# Side-chain preferences at a helical site on a Fur regulator

A tyrosine, flanked along its helix by an isoleucine and several arginines, is the most distinctive residue of this site on a Fur-family ferric uptake regulator from Bacteroidota. The binder is a 77-residue minibinder. All structures and binding outcomes here are computed, and none is measured.

Target sequence: MASNAQHLLKSHQLRLTDMRMKVLDLFLARAEALSQNDLEQQLGKVDRITLYRTLRTFEEQGLIHKAMDGTDKQKYALCQHDCGQGAHHDHHAHFHCDTCGKTICVEDIAAPLIAPPPGFSVSETHLVIRGQCDQCH

Starting binder: GEVRVYKDDLDDADAEQDGDRLRITHDDRVWEADLSRYEGYDRTMSIVNDDGDRAELYRFRDDEIYVDIVDIIERAQ

Initially, the binder's strands 6 and 7 lay Y58, F60 and Y66 across the target's Q36, R48, I49 and Y52. Acidic binder residues pair with the target's R48, R53 and R56, while a binder loop meets the backbone of the target's T71 and D72. Each variant is made from the best design so far and compared with it.

## 1. Positions 60 and 64

F to E at position 60 with E to K at position 64: a far worse binder, by prediction. F60 covers the target's Q36, R48 and I49, and E64 forms a salt bridge with R48. The variant cannot be placed reliably, plausibly because it both removes a nonpolar surface and sets lysine beside arginine.

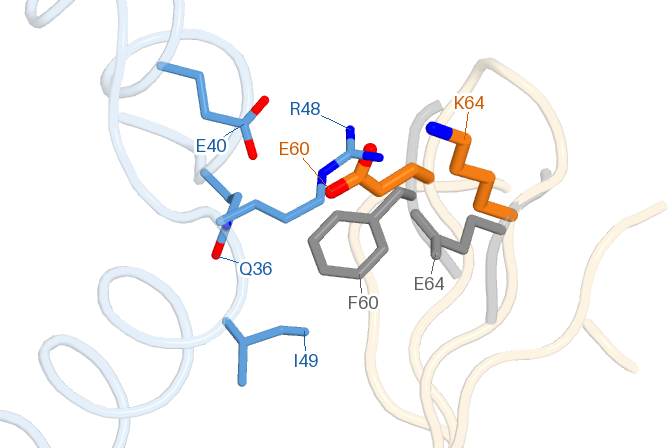
F to E at 60 and E to K at 64, overlaid on the earlier pose near the target's Q36, R48 and I49, with old side chains gray, new ones orange and target residues blue. In every panel, a dashed line is a polar contact in that particular model; some don't hold up in repeat predictions, and the text doesn't count them.

## 2. Positions 7 and 58

After K to Y at position 7 and Y to T at position 58, the binder shows a large predicted loss in affinity. K7 has no persistent contact, whereas Y58 lies against the target's Q36 and Y52 and hydrogen-bonds to Q36. Threonine may be too short to span them, though no dependable pose confirms this.

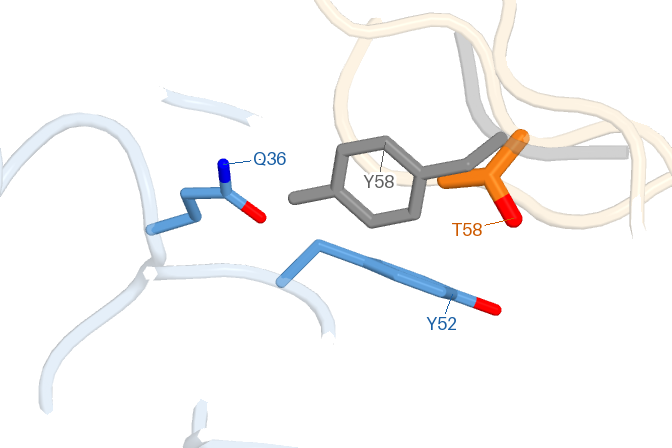
Y to T at 58, with the target's Q36 and Y52.

## 3. Positions 68 and 70

The binder is altered by D to W at position 68 and V to D at position 70, and its modelled grip loosens. D68 pairs with the target's R56, which V70 only grazes. The new pose is uncertain, but the relocated carboxylate may fail to replace that salt bridge.

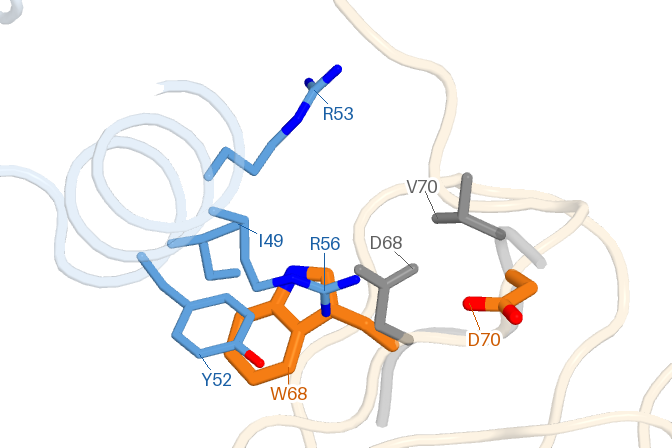
D to W at 68 and V to D at 70, with the target's Y52, R53 and R56.

## 4. Positions 58 and 60

Introducing Y to W at position 58 and F to Y at position 60 sharply lowers predicted binding. Both original rings rest on the target's Q36, and both grow. Crowding is a possible cause, although no reliable pose emerges.

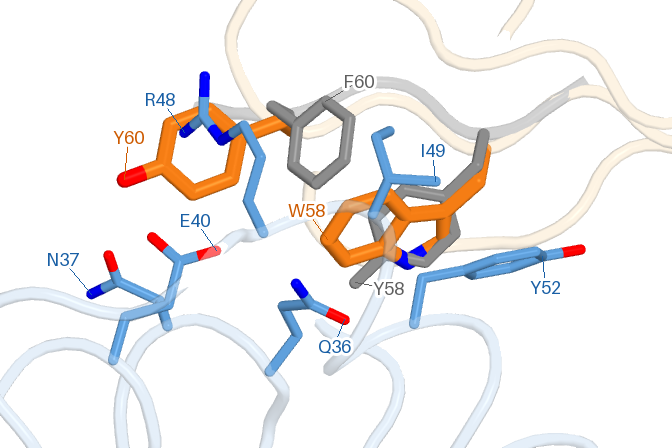
Y to W at 58 and F to Y at 60, overlaid on the earlier pose near the target's Q36, R48 and Y52.

## 5. Positions 42 and 44

One would expect the variant with D to N at position 42 and T to M at position 44 to bind far more weakly. D42 sits against the target's Q36 and N37, hydrogen-bonding to the N37 backbone, while T44 brushes Y52. With the pose unresolved, lost charge and added bulk are both candidate causes.

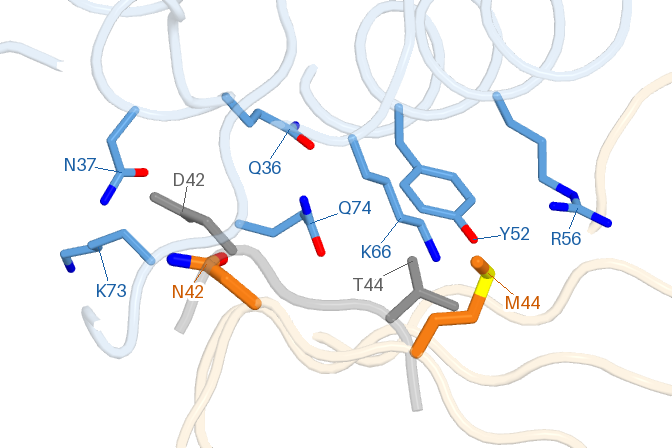
D to N at 42 and T to M at 44, with the target's Q36, N37 and Y52.

## 6. Positions 7 and 60

K to F at position 7 with F to L at position 60: a worse binder, by prediction. Leucine keeps nonpolar character where F60 meets the target's Q36, R48 and I49, and K7 has no regular partner. The variant docks unreliably, and neither substitution can be singled out.

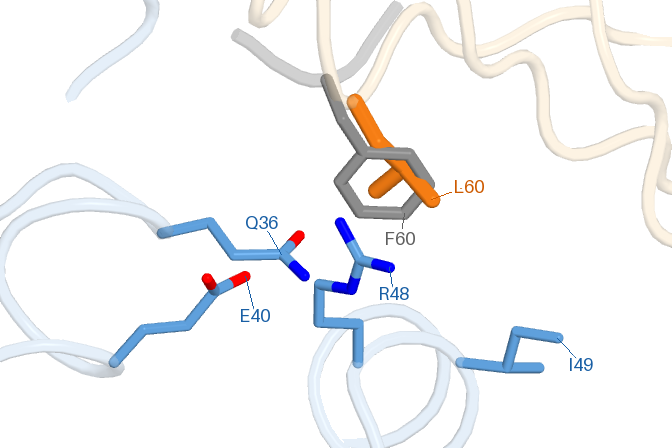
F to L at 60, with the target's Q36, R48 and I49.

## 7. Positions 42 and 58

After D to E at position 42 and Y to D at position 58, computed affinity falls steeply. No trustworthy pose remains. The loop acid beside the target's Q36 and N37 lengthens, and a small charged group replaces the ring against Y52, probably sacrificing packing.

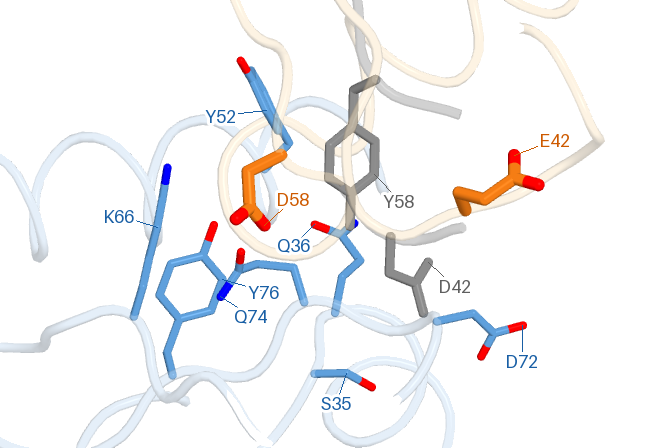
D to E at 42 and Y to D at 58, overlaid on the earlier pose near the target's S35, Q36 and Y52.

## 8. Positions 9 and 66

The binder is altered by D to Y at position 9 and Y to L at position 66, which loosens its predicted grip. D9 has no lasting contact; Y66 covers the target's I49 and Y52 and hydrogen-bonds to R53. Leucine cannot make that bond, but the uncertain pose leaves the cause open.

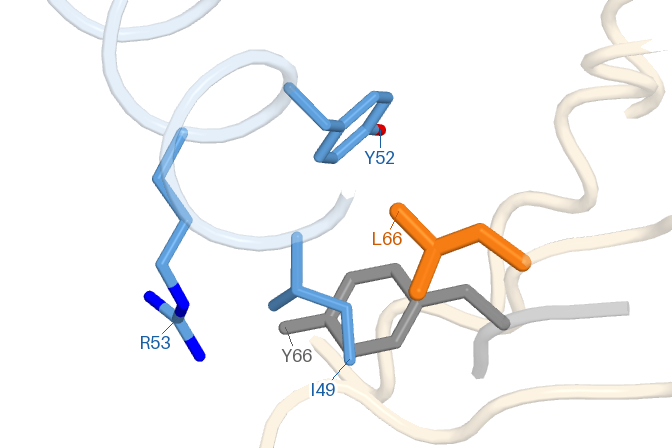
Y to L at 66, with the target's I49, Y52 and R53.

## 9. Positions 40 and 66

Introducing G to V at position 40 and Y to H at position 66 greatly lowers modelled binding. G40 lies just within reach of the target's D72. No clear pose forms: valine may strain the loop, or histidine may be too polar for the target's I49 and Y52.

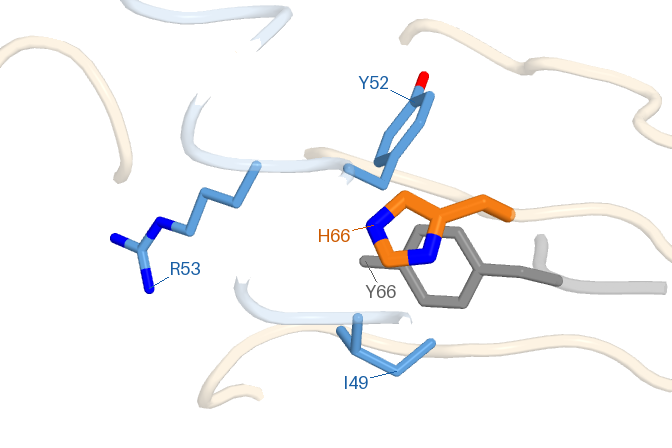
Y to H at 66, with the target's I49, Y52 and R53.

## 10. Positions 60 and 66

One would expect the variant with F to Y at position 60 and Y to H at position 66 to bind much more weakly. Both substitutions make the binder more polar around the target's I49. The pose is again indeterminate, and the starting design remains the best design so far.

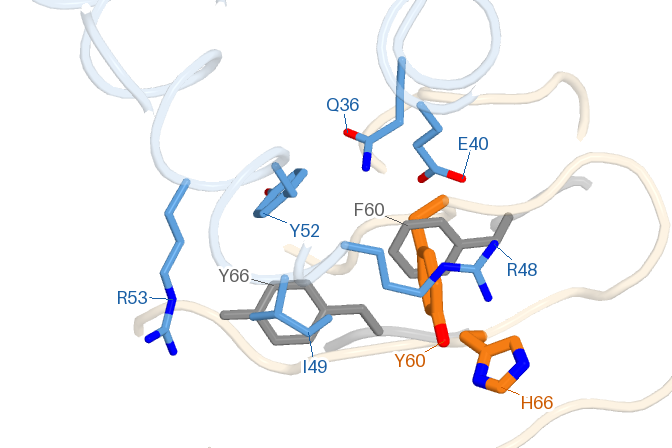
F to Y at 60 and Y to H at 66, overlaid on the earlier pose near the target's R48, I49 and Y52.

## 11. Positions 58 and 61

Y to F at position 58 with R to E at position 61: a better binder, by prediction. F58 gives up the hydrogen bond to the target's Q36 but still packs against Q36 and Y52. R61 lies near the target's like-charged K73, whereas E61 forms a salt bridge with it and hydrogen-bonds to N37.

The binder's Y41 and D42 also gain hydrogen bonds, to the target's Q74 backbone and S35 respectively. Charge reversal is a plausible explanation, though it is not isolated. Both substitutions carry forward.

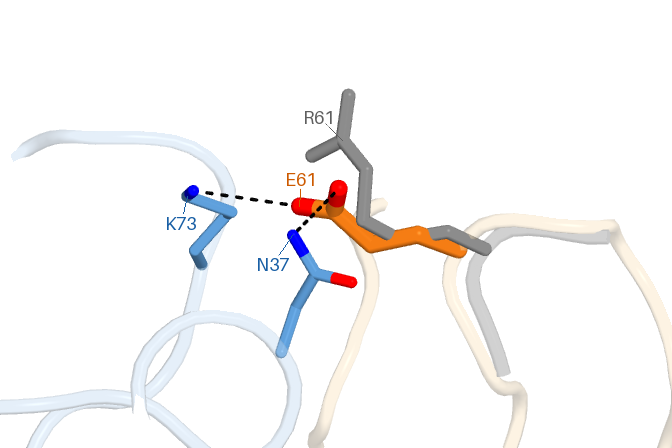
R to E at 61, with the target's N37 and K73.

## 12. Positions 56 and 66

After E to D at position 56 and Y to L at position 66, the binder shows a predicted gain in affinity. The shorter D56 loses the salt bridge to the target's R56. L66 keeps the packing on the target's I49 and Y52 without the bond to R53, and the binder's F60 leaves I49.

These losses do not explain the gain, but leucine, unsuccessful in variant 8, is evidently acceptable here. Both substitutions are kept.

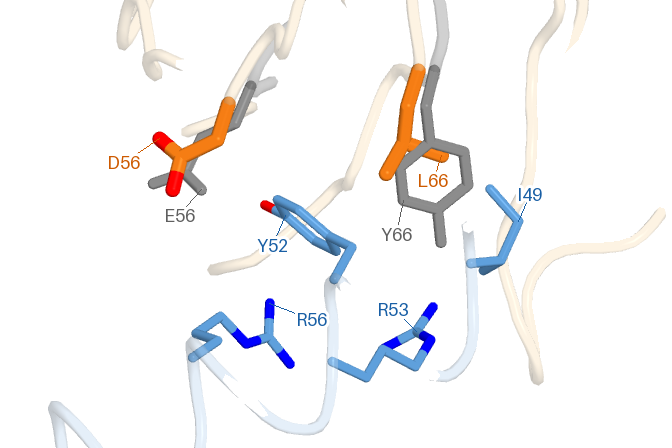
Y to L at 66 and E to D at 56, with the target's I49, Y52, R53 and R56.

## 13. Positions 56 and 60

The binder is altered by D to M at position 56 and F to W at position 60, and its computed grip loosens greatly. M56 only skims the target's Y52 and R56. W60 reaches beyond the target's Q36 and R48 to L51 and E40, hydrogen-bonding to E40.

The pose shifts, however, and the binder's Y41 and D42 lose their bonds to the target's D72 and S35. The larger ring may gain local contacts at the loop's expense.

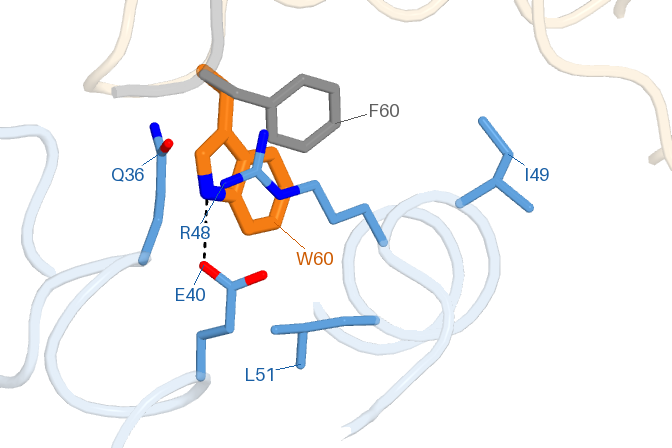
F to W at 60, with the target's Q36, E40, R48 and L51.

## 14. Positions 42 and 60

Introducing D to Q at position 42 and F to L at position 60 strongly lowers predicted binding. L60 retains contact with the target's Q36 and R48, but Q42 loses the aspartate's hold on S35, Q36 and N37. The binder shifts, breaking Y41's backbone bond to the target's D72. The loop substitution seems the likelier cause.

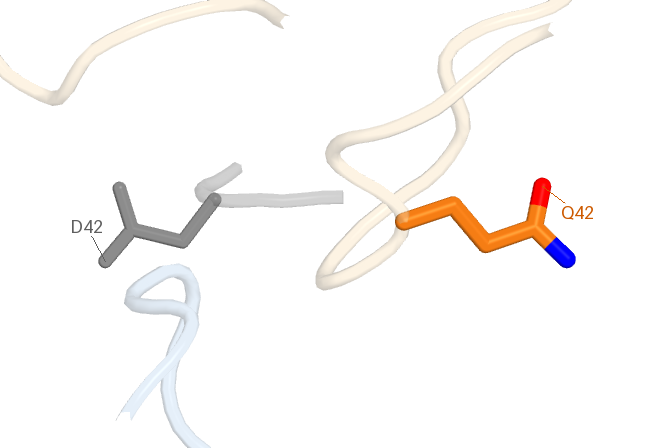
D to Q at 42, with the old binder overlaid on the new pose and no target residue near enough to draw.

## 15. Positions 56 and 60

One would expect the variant with D to E at position 56 and F to L at position 60 to bind more tightly. The longer E56 regains the salt bridge to the target's R56 and hydrogen-bonds to Y52, as does the binder's T44. L60 preserves packing on the target's Q36 and R48, although the binder's D42 loses its bonds to S35 and N37.

Leucine's earlier failures at 60 may therefore reflect the accompanying substitutions or background. This variant becomes the best design so far.

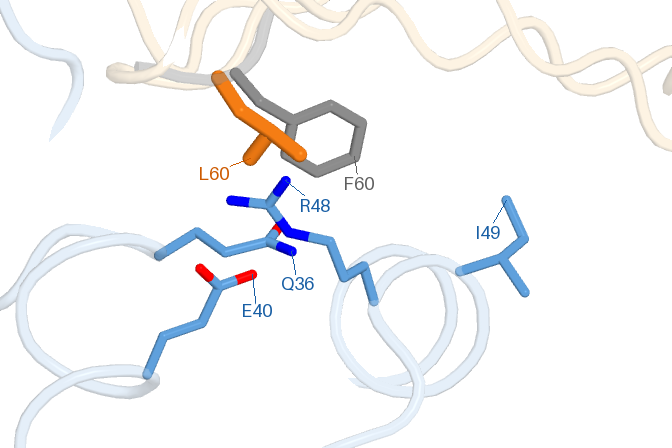
F to L at 60, with the target's Q36, R48 and I49.

## 16. Positions 41 and 56

Y to R at position 41 with E to K at position 56: a far worse binder, by prediction. R41 touches the target's D72 but loses Y41's backbone bonds to D72 and Q74. K56 gives up the bond to the target's Y52 and faces R56 with a like charge. Both changes probably contribute.

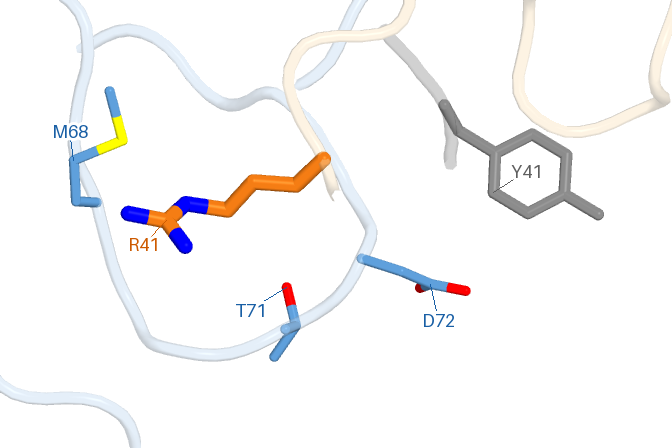
Y to R at 41, with the old binder overlaid on the new pose near the target's M68, T71 and D72.

## 17. Positions 37 and 60

After R to E at position 37 and L to Q at position 60, modelled affinity drops severely. The binder's R37 has no stable target contact, while L60 lies on the target's Q36 and R48. A polar amide may suit that patch poorly, but no credible pose is available to check.

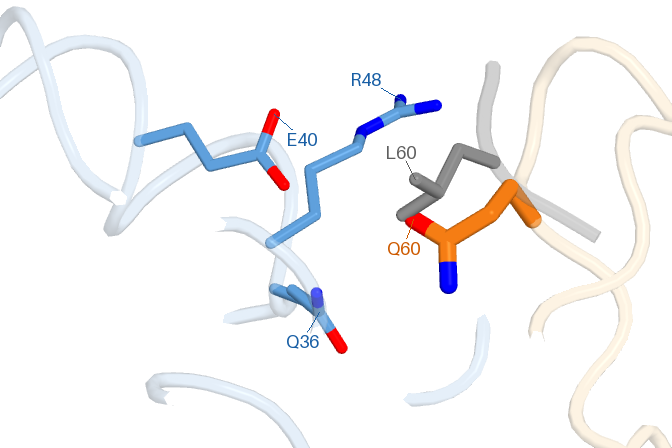
L to Q at 60, with the target's Q36, E40 and R48.

## 18. Positions 56 and 60

The binder is altered by E to A at position 56 and L to V at position 60, leaving its predicted grip much looser and its pose undetermined. Alanine cannot bond to the target's Y52 or R56, and valine may fall short of Q36 and R48.

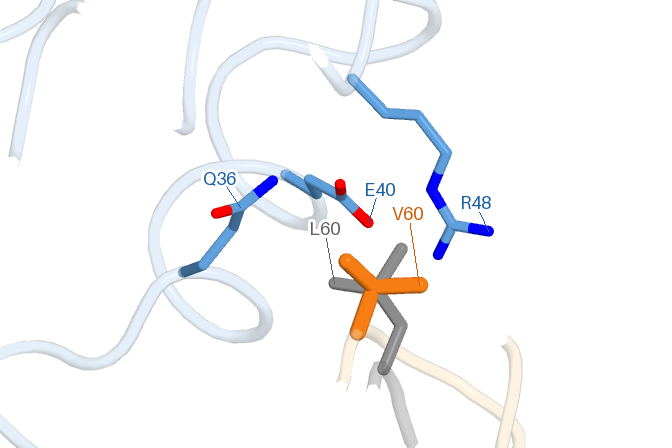
E to A's partner substitution, L to V at 60, overlaid on the earlier pose near the target's Q36, E40 and R48.

## What the predictions favor

Variant 15 is the best overall, with a confidently modelled interface and far better predicted binding than the start. It carries Y to F at position 58, F to L at position 60, R to E at position 61 and Y to L at position 66.

Final binder: GEVRVYKDDLDDADAEQDGDRLRITHDDRVWEADLSRYEGYDRTMSIVNDDGDRAELFRLEDDEILVDIVDIIERAQ

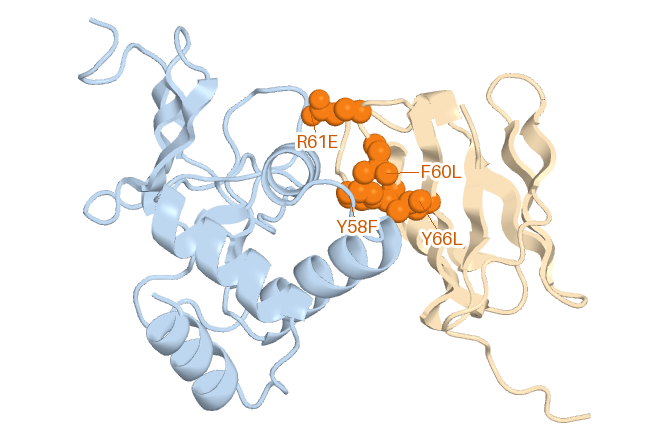
The final complex, with the target pale blue, the binder pale orange and side chains that differ from the start as orange spheres.

The predictions favor a nonpolar centre: phenylalanine at binder position 58 against the target's Q36 and Y52, with leucines at 60 and 66 over Q36, R48 and I49. Around it, they favor acids facing the target's positive charges: E56 to R56, E61 to K73, D62 and E64 to R48, and D9 and D68 to R53. The binder's loop from Y41 to T44 is best preserved, including the short D42 beside the target's S35.

Because substitutions come in pairs, individual effects remain inferences. The predictions nonetheless argue against positive charges facing the target's arginines or K73, small polar residues at 58, histidine at 66, tryptophan at 58 or 60, and polar residues or valine at 60.